# Mutating a minibinder against a Gemmatimonadota CoA-binding protein

The target was a CoA-binding domain-containing protein from Gemmatimonadota.

Target sequence: MILDSGTITIIKEARTIAVVGCSPKSYRDSNSVARYLLEQGYGVLPINPKHDMILGVRSYPDLPTAREAEGPIAIVDIFRSSEKVLPHVKEAIEIGARLIWMQMGVAHDEAALLARSAGITVVMDRCLRIQHKELRRQRLL

Starting binder sequence: NPYEGLSPKIRRAYIRSKRRQLEEYLAESEANGGEPPPNDDPYSDYDDLSDLSADELRELIRRLDQ

Every structure and binding outcome described here was computed, not measured.

## Step 1: p.Ala13Ser

Binder Ala13, in the first helix, had no lasting contact with the target, and p.Ala13Ser gave it a hydroxyl. With this mutation, binding was expected to stay level with the starting design, our initial baseline.

Ser13 only grazed target Lys133, apparently too lightly to matter. The mutation was not carried forward.

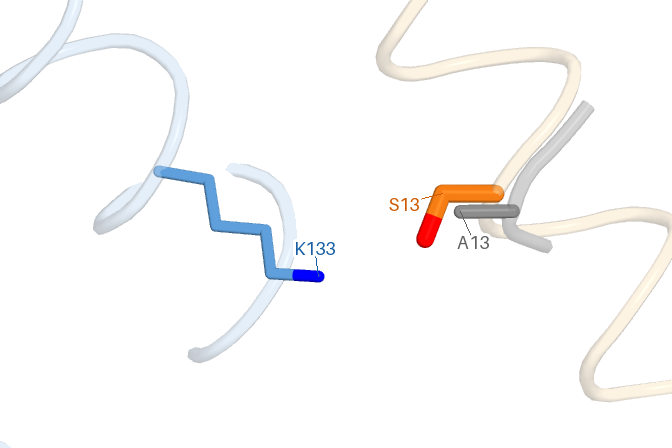
The p.Ala13Ser site, with the old side chain in gray, the new one in orange and target Lys133 in blue. Throughout, dashed lines are the polar contacts of just the one model drawn; the description keeps to bonds found in a majority of the models.

## Step 2: p.Asp45His

In the binder's long loop, Asp45 lay against target Arg80, formed a salt bridge with it, and hydrogen-bonded to both the backbone and side chain of target Ser81. The p.Asp45His variant was predicted to bind less tightly than the baseline.

It could not be placed reliably on the target, so its contacts were unknown. A bulkier, mostly neutral imidazole was probably a poor substitute for a carboxylate that paired with arginine while accepting hydrogen bonds. Asp45 stayed.

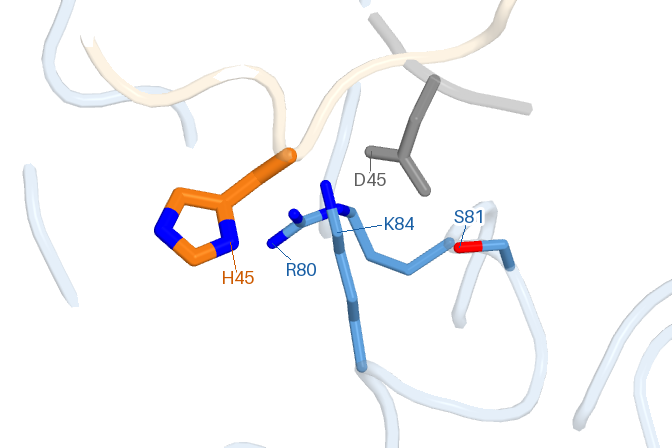
The p.Asp45His variant laid onto the baseline pose, with target Arg80, Ser81 and Lys84.

## Step 3: p.Asp48Met

Further along that loop, binder Asp48 formed a salt bridge with target Arg28. Replacing the acid with a flexible nonpolar chain, p.Asp48Met, likely made the binder neither tighter nor looser.

Met48 found no stable partner. Binder Ser44 and Asp47 lost hydrogen bonds to target Arg28 and Asp29, respectively, while binder Gln21 exchanged its packing against target Tyr27 for a hydrogen bond to Asp29. The salt bridge seemed dispensable, perhaps because binder Asp47 also paired with Arg28. The baseline was unchanged.

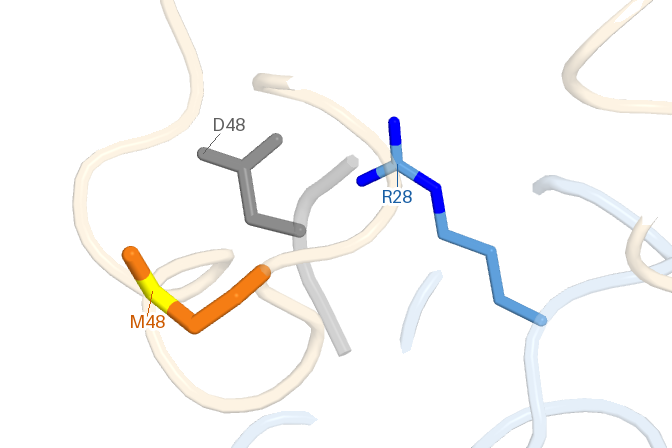
The p.Asp48Met site beside target Arg28.

## Step 4: p.Tyr3Phe and p.Ser44Ala

Two binder loop residues each lost a hydroxyl through p.Tyr3Phe and p.Ser44Ala. Tyr3 had no persistent target contact, and Ser44 hydrogen-bonded through its backbone to target Arg28. All told, the double variant was modelled to bind more strongly.

Phe3 brushed target Ile130, and Ala44 kept the backbone bond, which needed no hydroxyl. Binder Leu6 gained contact with target Glu134, while binder Tyr25 stopped packing against target Arg28. A less polar ring may have suited Ile130, but neither mutation was tested alone, so neither could take the credit. Both entered the baseline.

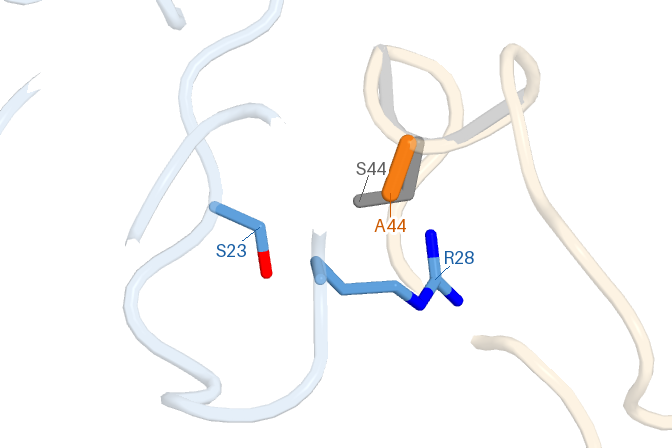
The p.Ser44Ala site with target Ser23 and Arg28.

## Step 5: p.Ala54Ile

Ala54, in the binder's second helix, made no sustained contact with the target, and p.Ala54Ile put a larger, branched side chain there. The calculations estimated that this boosted binding.

Ile54 did not engage the target either. Elsewhere, hydrogen bonds appeared from binder Gln21 to target Asp29 and from the binder's Asp47 backbone to target Arg28, while one from binder Glu28 to target Tyr27 disappeared. The effect may have come through the binder's own packing, but the contacts offered no direct explanation. Ile54 was kept.

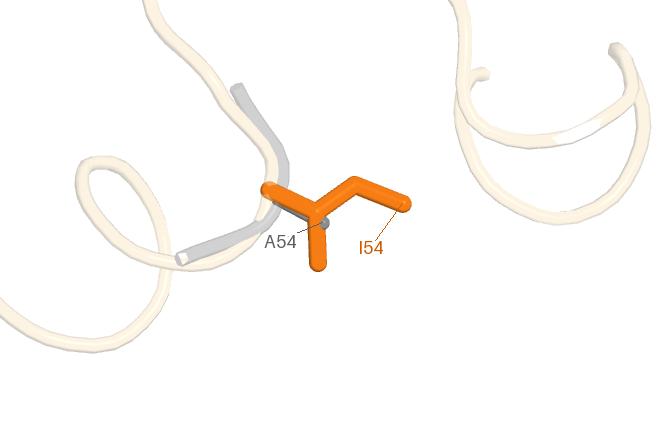
The p.Ala54Ile site, with no target residue near enough to draw.

## Step 6: p.Asp45Asn

The mutation p.Asp45Asn preserved the approximate shape of the binder residue holding target Arg80 and Ser81 while removing its charge. Against the target, this variant was predicted to perform far worse than the baseline.

No trustworthy bound arrangement emerged. An amide cannot form a salt bridge, and it replaces an accepting oxygen with a donor group. Together with the histidine result, this suggested that the site needed the carboxylate and that matching its size was not enough. Asp45 was retained.

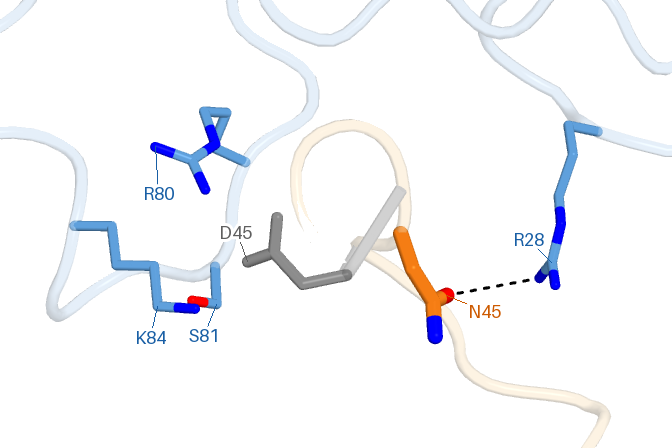
The p.Asp45Asn site with target Arg28, Arg80, Ser81 and Lys84.

## Step 7: p.Asp45Glu and p.Tyr46Lys

Here p.Asp45Glu lengthened the acid facing target Arg80 and Ser81, and p.Tyr46Lys replaced its aromatic neighbour. Binder Tyr46 had nestled among target Asp29, Phe79, Arg80, Gln103, Met104 and Val106, hydrogen-bonding to the Met104 backbone. With both mutations, binding was expected to fall sharply from the baseline.

Neither new residue held onto the target. Binder Asp40 also lost its salt bridge to target Lys50, and binder Asp47 its hydrogen bonds to target Arg28 and Asp29. Glutamate may have been too long, and lysine ill suited to a partly nonpolar site beside an arginine, but their effects could not be separated. Both were dropped.

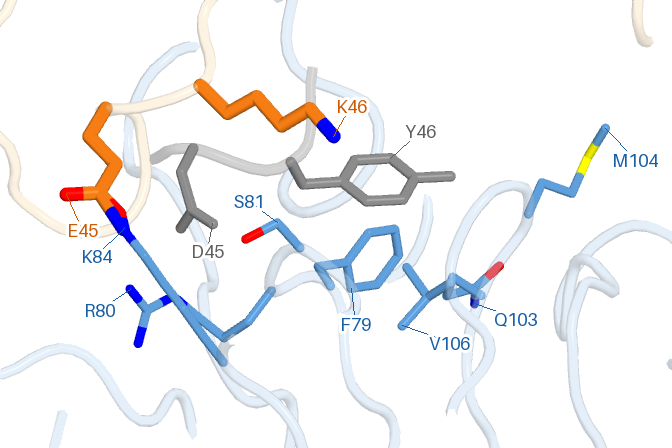
The p.Asp45Glu and p.Tyr46Lys sites with target Phe79, Arg80, Ser81, Lys84, Gln103, Met104 and Val106.

## Step 8: p.Leu49Val

Binder Leu49, in the long loop, only skimmed target Arg28. The p.Leu49Val variant was predicted to bind less tightly than the baseline.

Val49 made no consistent target contact. The binder lost the Asp47 backbone bond to target Arg28 and the packing of Ile10 against target Lys133, although its Glu28 regained a hydrogen bond to target Tyr27. The shorter, beta-branched valine may have shifted the loop. Leu49 remained.

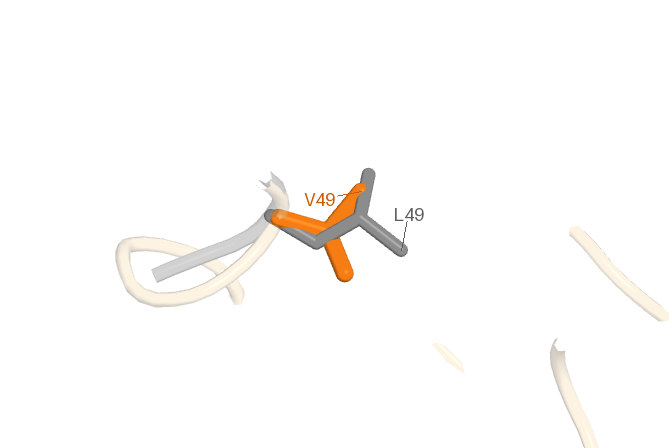
The p.Leu49Val site, with no target residue within drawing range.

## Step 9: p.Leu6Glu and p.Lys18Glu

Leu6, in the binder's N-terminal loop, rested on target Ile130 and Glu134, while Lys18 in its first helix formed a salt bridge with target Asp29. Together, p.Leu6Glu and p.Lys18Glu gave what was predicted to be a much looser binder.

The complex was too uncertain for contacts to be read. In the baseline arrangement, each new carboxylate would have faced a target acid, so repulsion was plausible, on top of lost packing and a lost ion pair. Either mutation could have dominated, and neither was kept.

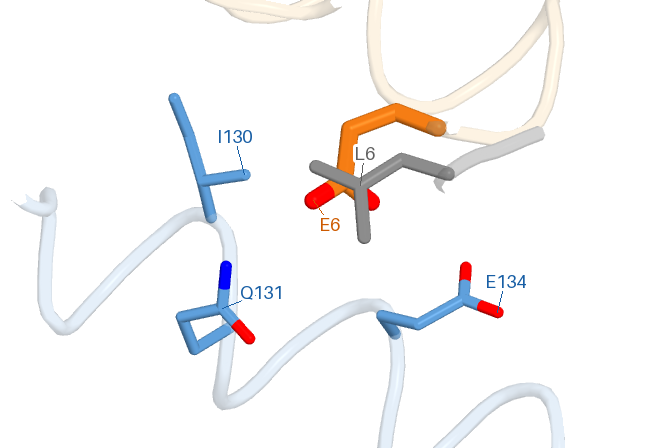
The p.Leu6Glu site, with the variant laid onto the baseline pose beside target Ile130, Gln131 and Glu134.

## Step 10: p.Gly5Asn

Binder Gly5 made only glancing contact with target Glu134, and p.Gly5Asn added a polar side chain at this loop position. Overall, the variant was computed to bind more weakly.

Asn5 leaned against target Ile2, but binder Asp45 lost its hydrogen bond to the backbone of target Ser81. Glycine's backbone freedom may have helped the loop, though the link to Asp45 was unclear. Gly5 stayed.

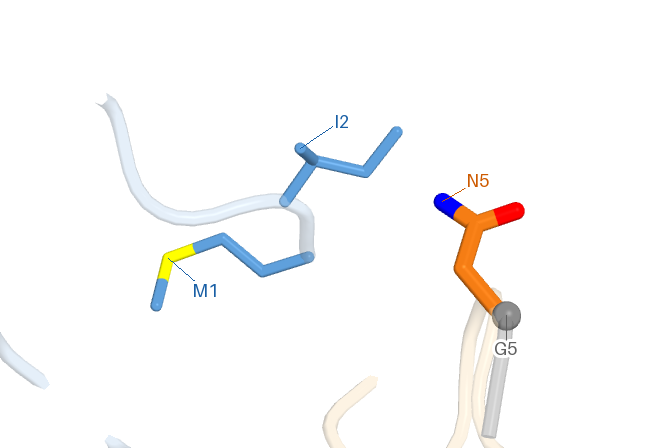
The p.Gly5Asn site with target Met1 and Ile2.

## Step 11: p.Ala13Ser

The mutation p.Ala13Ser came up again, now in a binder carrying Phe3, Ala44 and Ile54, where Ala13 still lacked a regular target partner. The calculations estimated that it strengthened binding.

This time Ser13 hydrogen-bonded to target Lys133. Binder Ile10 gained packing against target Ile130 as binder Leu6 lost it, and binder Gln21 bonded to the backbone of target Tyr27. The intervening mutations may have positioned the helix so that the hydroxyl could reach the lysine, which would explain the difference from step 1. Ser13 joined the baseline.

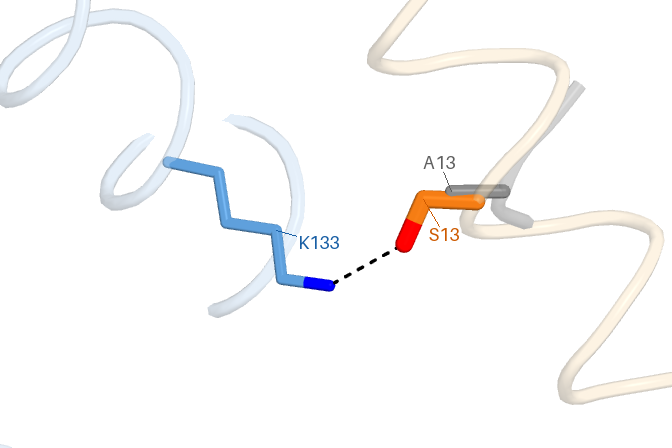
The p.Ala13Ser site beside target Lys133.

## Step 12: p.Phe3Leu

Binder Phe3 by now sat against target Ile130, and p.Phe3Leu exchanged its ring for a smaller aliphatic group. Against the target, the variant was predicted to perform worse than the baseline.

Leu3 failed to maintain that contact, and binder Gln21 lost its bond to the backbone of target Tyr27. New contacts, including binder Leu6 with target Ile130 and binder Ser17 with target Arg129, evidently did not compensate. The position probably needed the ring's reach as well as its nonpolar character. Phe3 was retained.

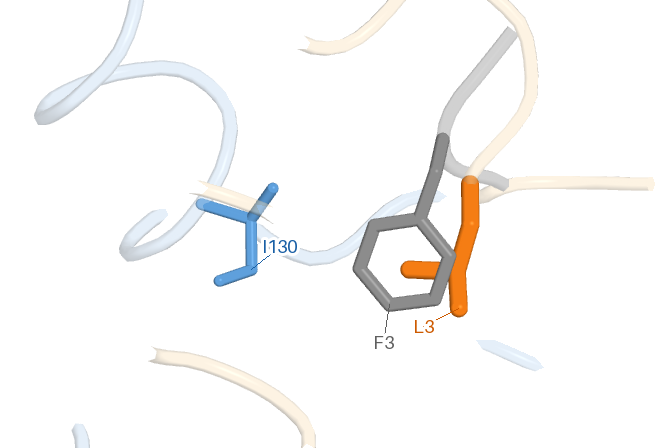
The p.Phe3Leu site beside target Ile130.

## Step 13: p.Tyr25Ser

Tyr25, in the binder's first helix, lay against Tyr27 in a target loop. With p.Tyr25Ser, binding was expected to drop far below the baseline.

Ser25 scarcely reached Tyr27. Binder Gln21 lost its hydrogen bonds to target Tyr27 and Asp29, and binder Phe3 came off target Ile130, though some contacts formed elsewhere. Serine kept a hydroxyl but offered little surface, so aromatic packing had probably helped seat this helix. Tyr25 stayed.

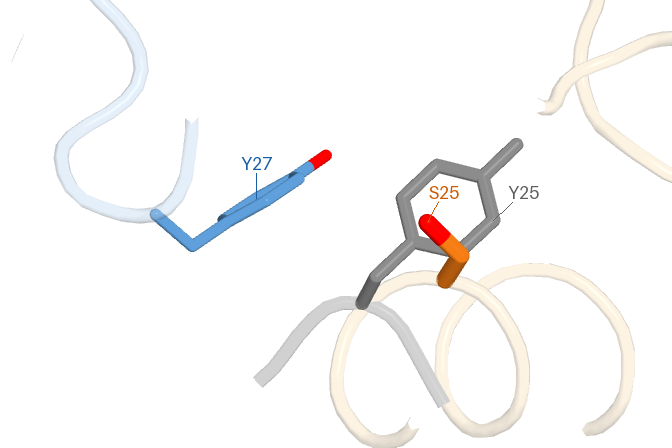
The p.Tyr25Ser site beside target Tyr27.

## Step 14: p.Gln21Ser

A helical turn away, binder Gln21 packed against target Tyr27 and hydrogen-bonded to its backbone, as well as to target Asp29 and Ser32. The p.Gln21Ser variant was predicted to bind more tightly than the baseline.

Ser21 still touched Tyr27 but made none of those hydrogen bonds. Meanwhile, binder Phe3 and Leu6 gained packing against target Met104 and Ile130, respectively, and binder Ser17 hydrogen-bonded to target Arg129. A smaller residue may have let the helix settle better, outweighing the local losses. Ser21 was carried forward.

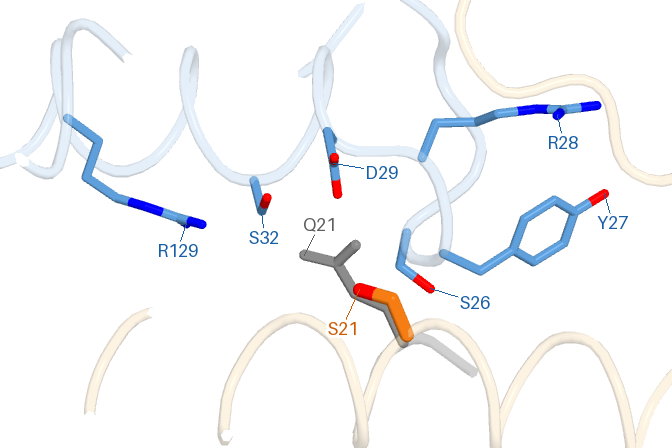
The p.Gln21Ser site with target Ser26, Tyr27, Arg28, Asp29, Ser32 and Arg129.

## Step 15: p.Tyr43Gly

Tyr43, in the binder's long loop, was lodged among target Gly21, Asn48, Pro49, Arg80 and His88. Removing its side chain with p.Tyr43Gly made the binder far looser in the prediction.

Gly43 had only marginal contact with target Gly21, Phe79 and Arg80. Binder Pro42 picked up target Pro49 and Lys50, but binder Asp40 lost its salt bridge to Lys50, and binder Tyr46 its packing against target Met104. Glycine probably both emptied a pocket and slackened the loop. The mutation was discarded.

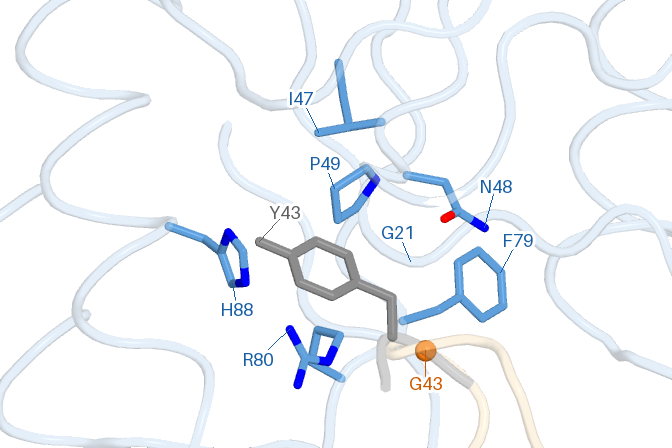
The p.Tyr43Gly site with target Gly21, Ile47, Asn48, Pro49, Phe79, Arg80 and His88.

## Step 16: p.Leu52Phe

Binder Leu52, in the loop just before the second helix, had no enduring target contact, and p.Leu52Phe enlarged it. All told, the variant was modelled to bind much more weakly.

Phe52 likewise stayed off the target. Binder Phe3 and Glu24 lost packing against target Met104 and Ser26, respectively, while the binder's Ala44 backbone gained a bond to target Arg28. These shifts did not explain so large a drop, though the ring may have strained the binder's own fold. Leu52 was kept.

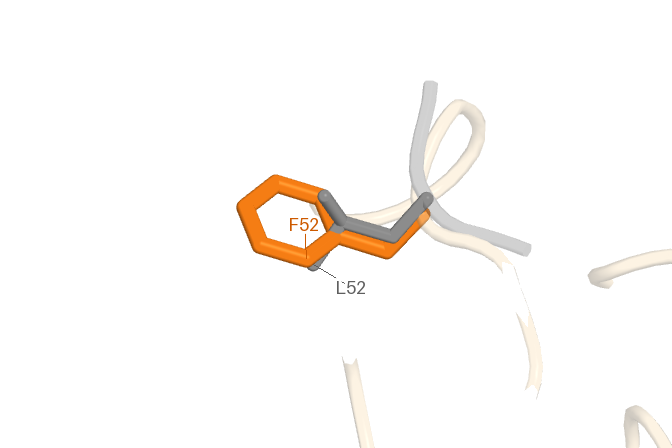
The p.Leu52Phe site, with no target residue close enough to show.

## The best design and what this target favored

The best design came from step 14 and carried p.Tyr3Phe, p.Ala13Ser, p.Gln21Ser, p.Ser44Ala and p.Ala54Ile. It was predicted to bind far better than the start, with a confidently modelled interface.

Final binder sequence: NPFEGLSPKIRRSYIRSKRRSLEEYLAESEANGGEPPPNDDPYADYDDLSDLSIDELRELIRRLDQ

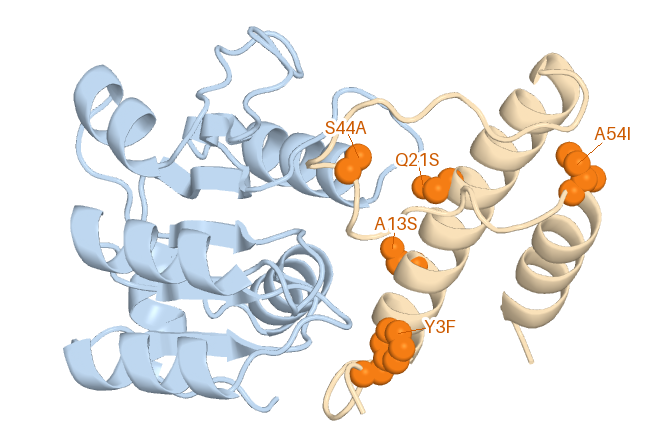
The whole final complex, with the target in pale blue, the binder in pale orange and side chains that differ from the start as orange spheres.

The predictions favored a binder loop combining aromatic packing with well-placed acids: Tyr43 against target Pro49 and His88, Asp45 on target Arg80 and Ser81, and Tyr46 against target Phe79 and Met104, although Tyr46 was never changed alone. Binder Asp40 and Asp47 supplied salt bridges to target Lys50 and Arg28 but went untested.

Along the binder's first helix, they favored aromatic Tyr25 and small Ser21 against target Tyr27, plus a Ser13 hydroxyl when it could bond to target Lys133. Nonpolar Phe3, Leu6, Ile10 and the Tyr14 ring of the binder covered target Ile130. Away from the main contacts, the binder scored better with Gly5, Leu49, Leu52 and Ile54 than with the alternatives tried.

The predictions argued against neutralizing binder Asp45, removing the rings at positions 3, 25 or 43, and placing acids at both 6 and 18, opposite target Glu134 and Asp29. They also warned against treating a binder residue as free to change simply because it did not touch the target.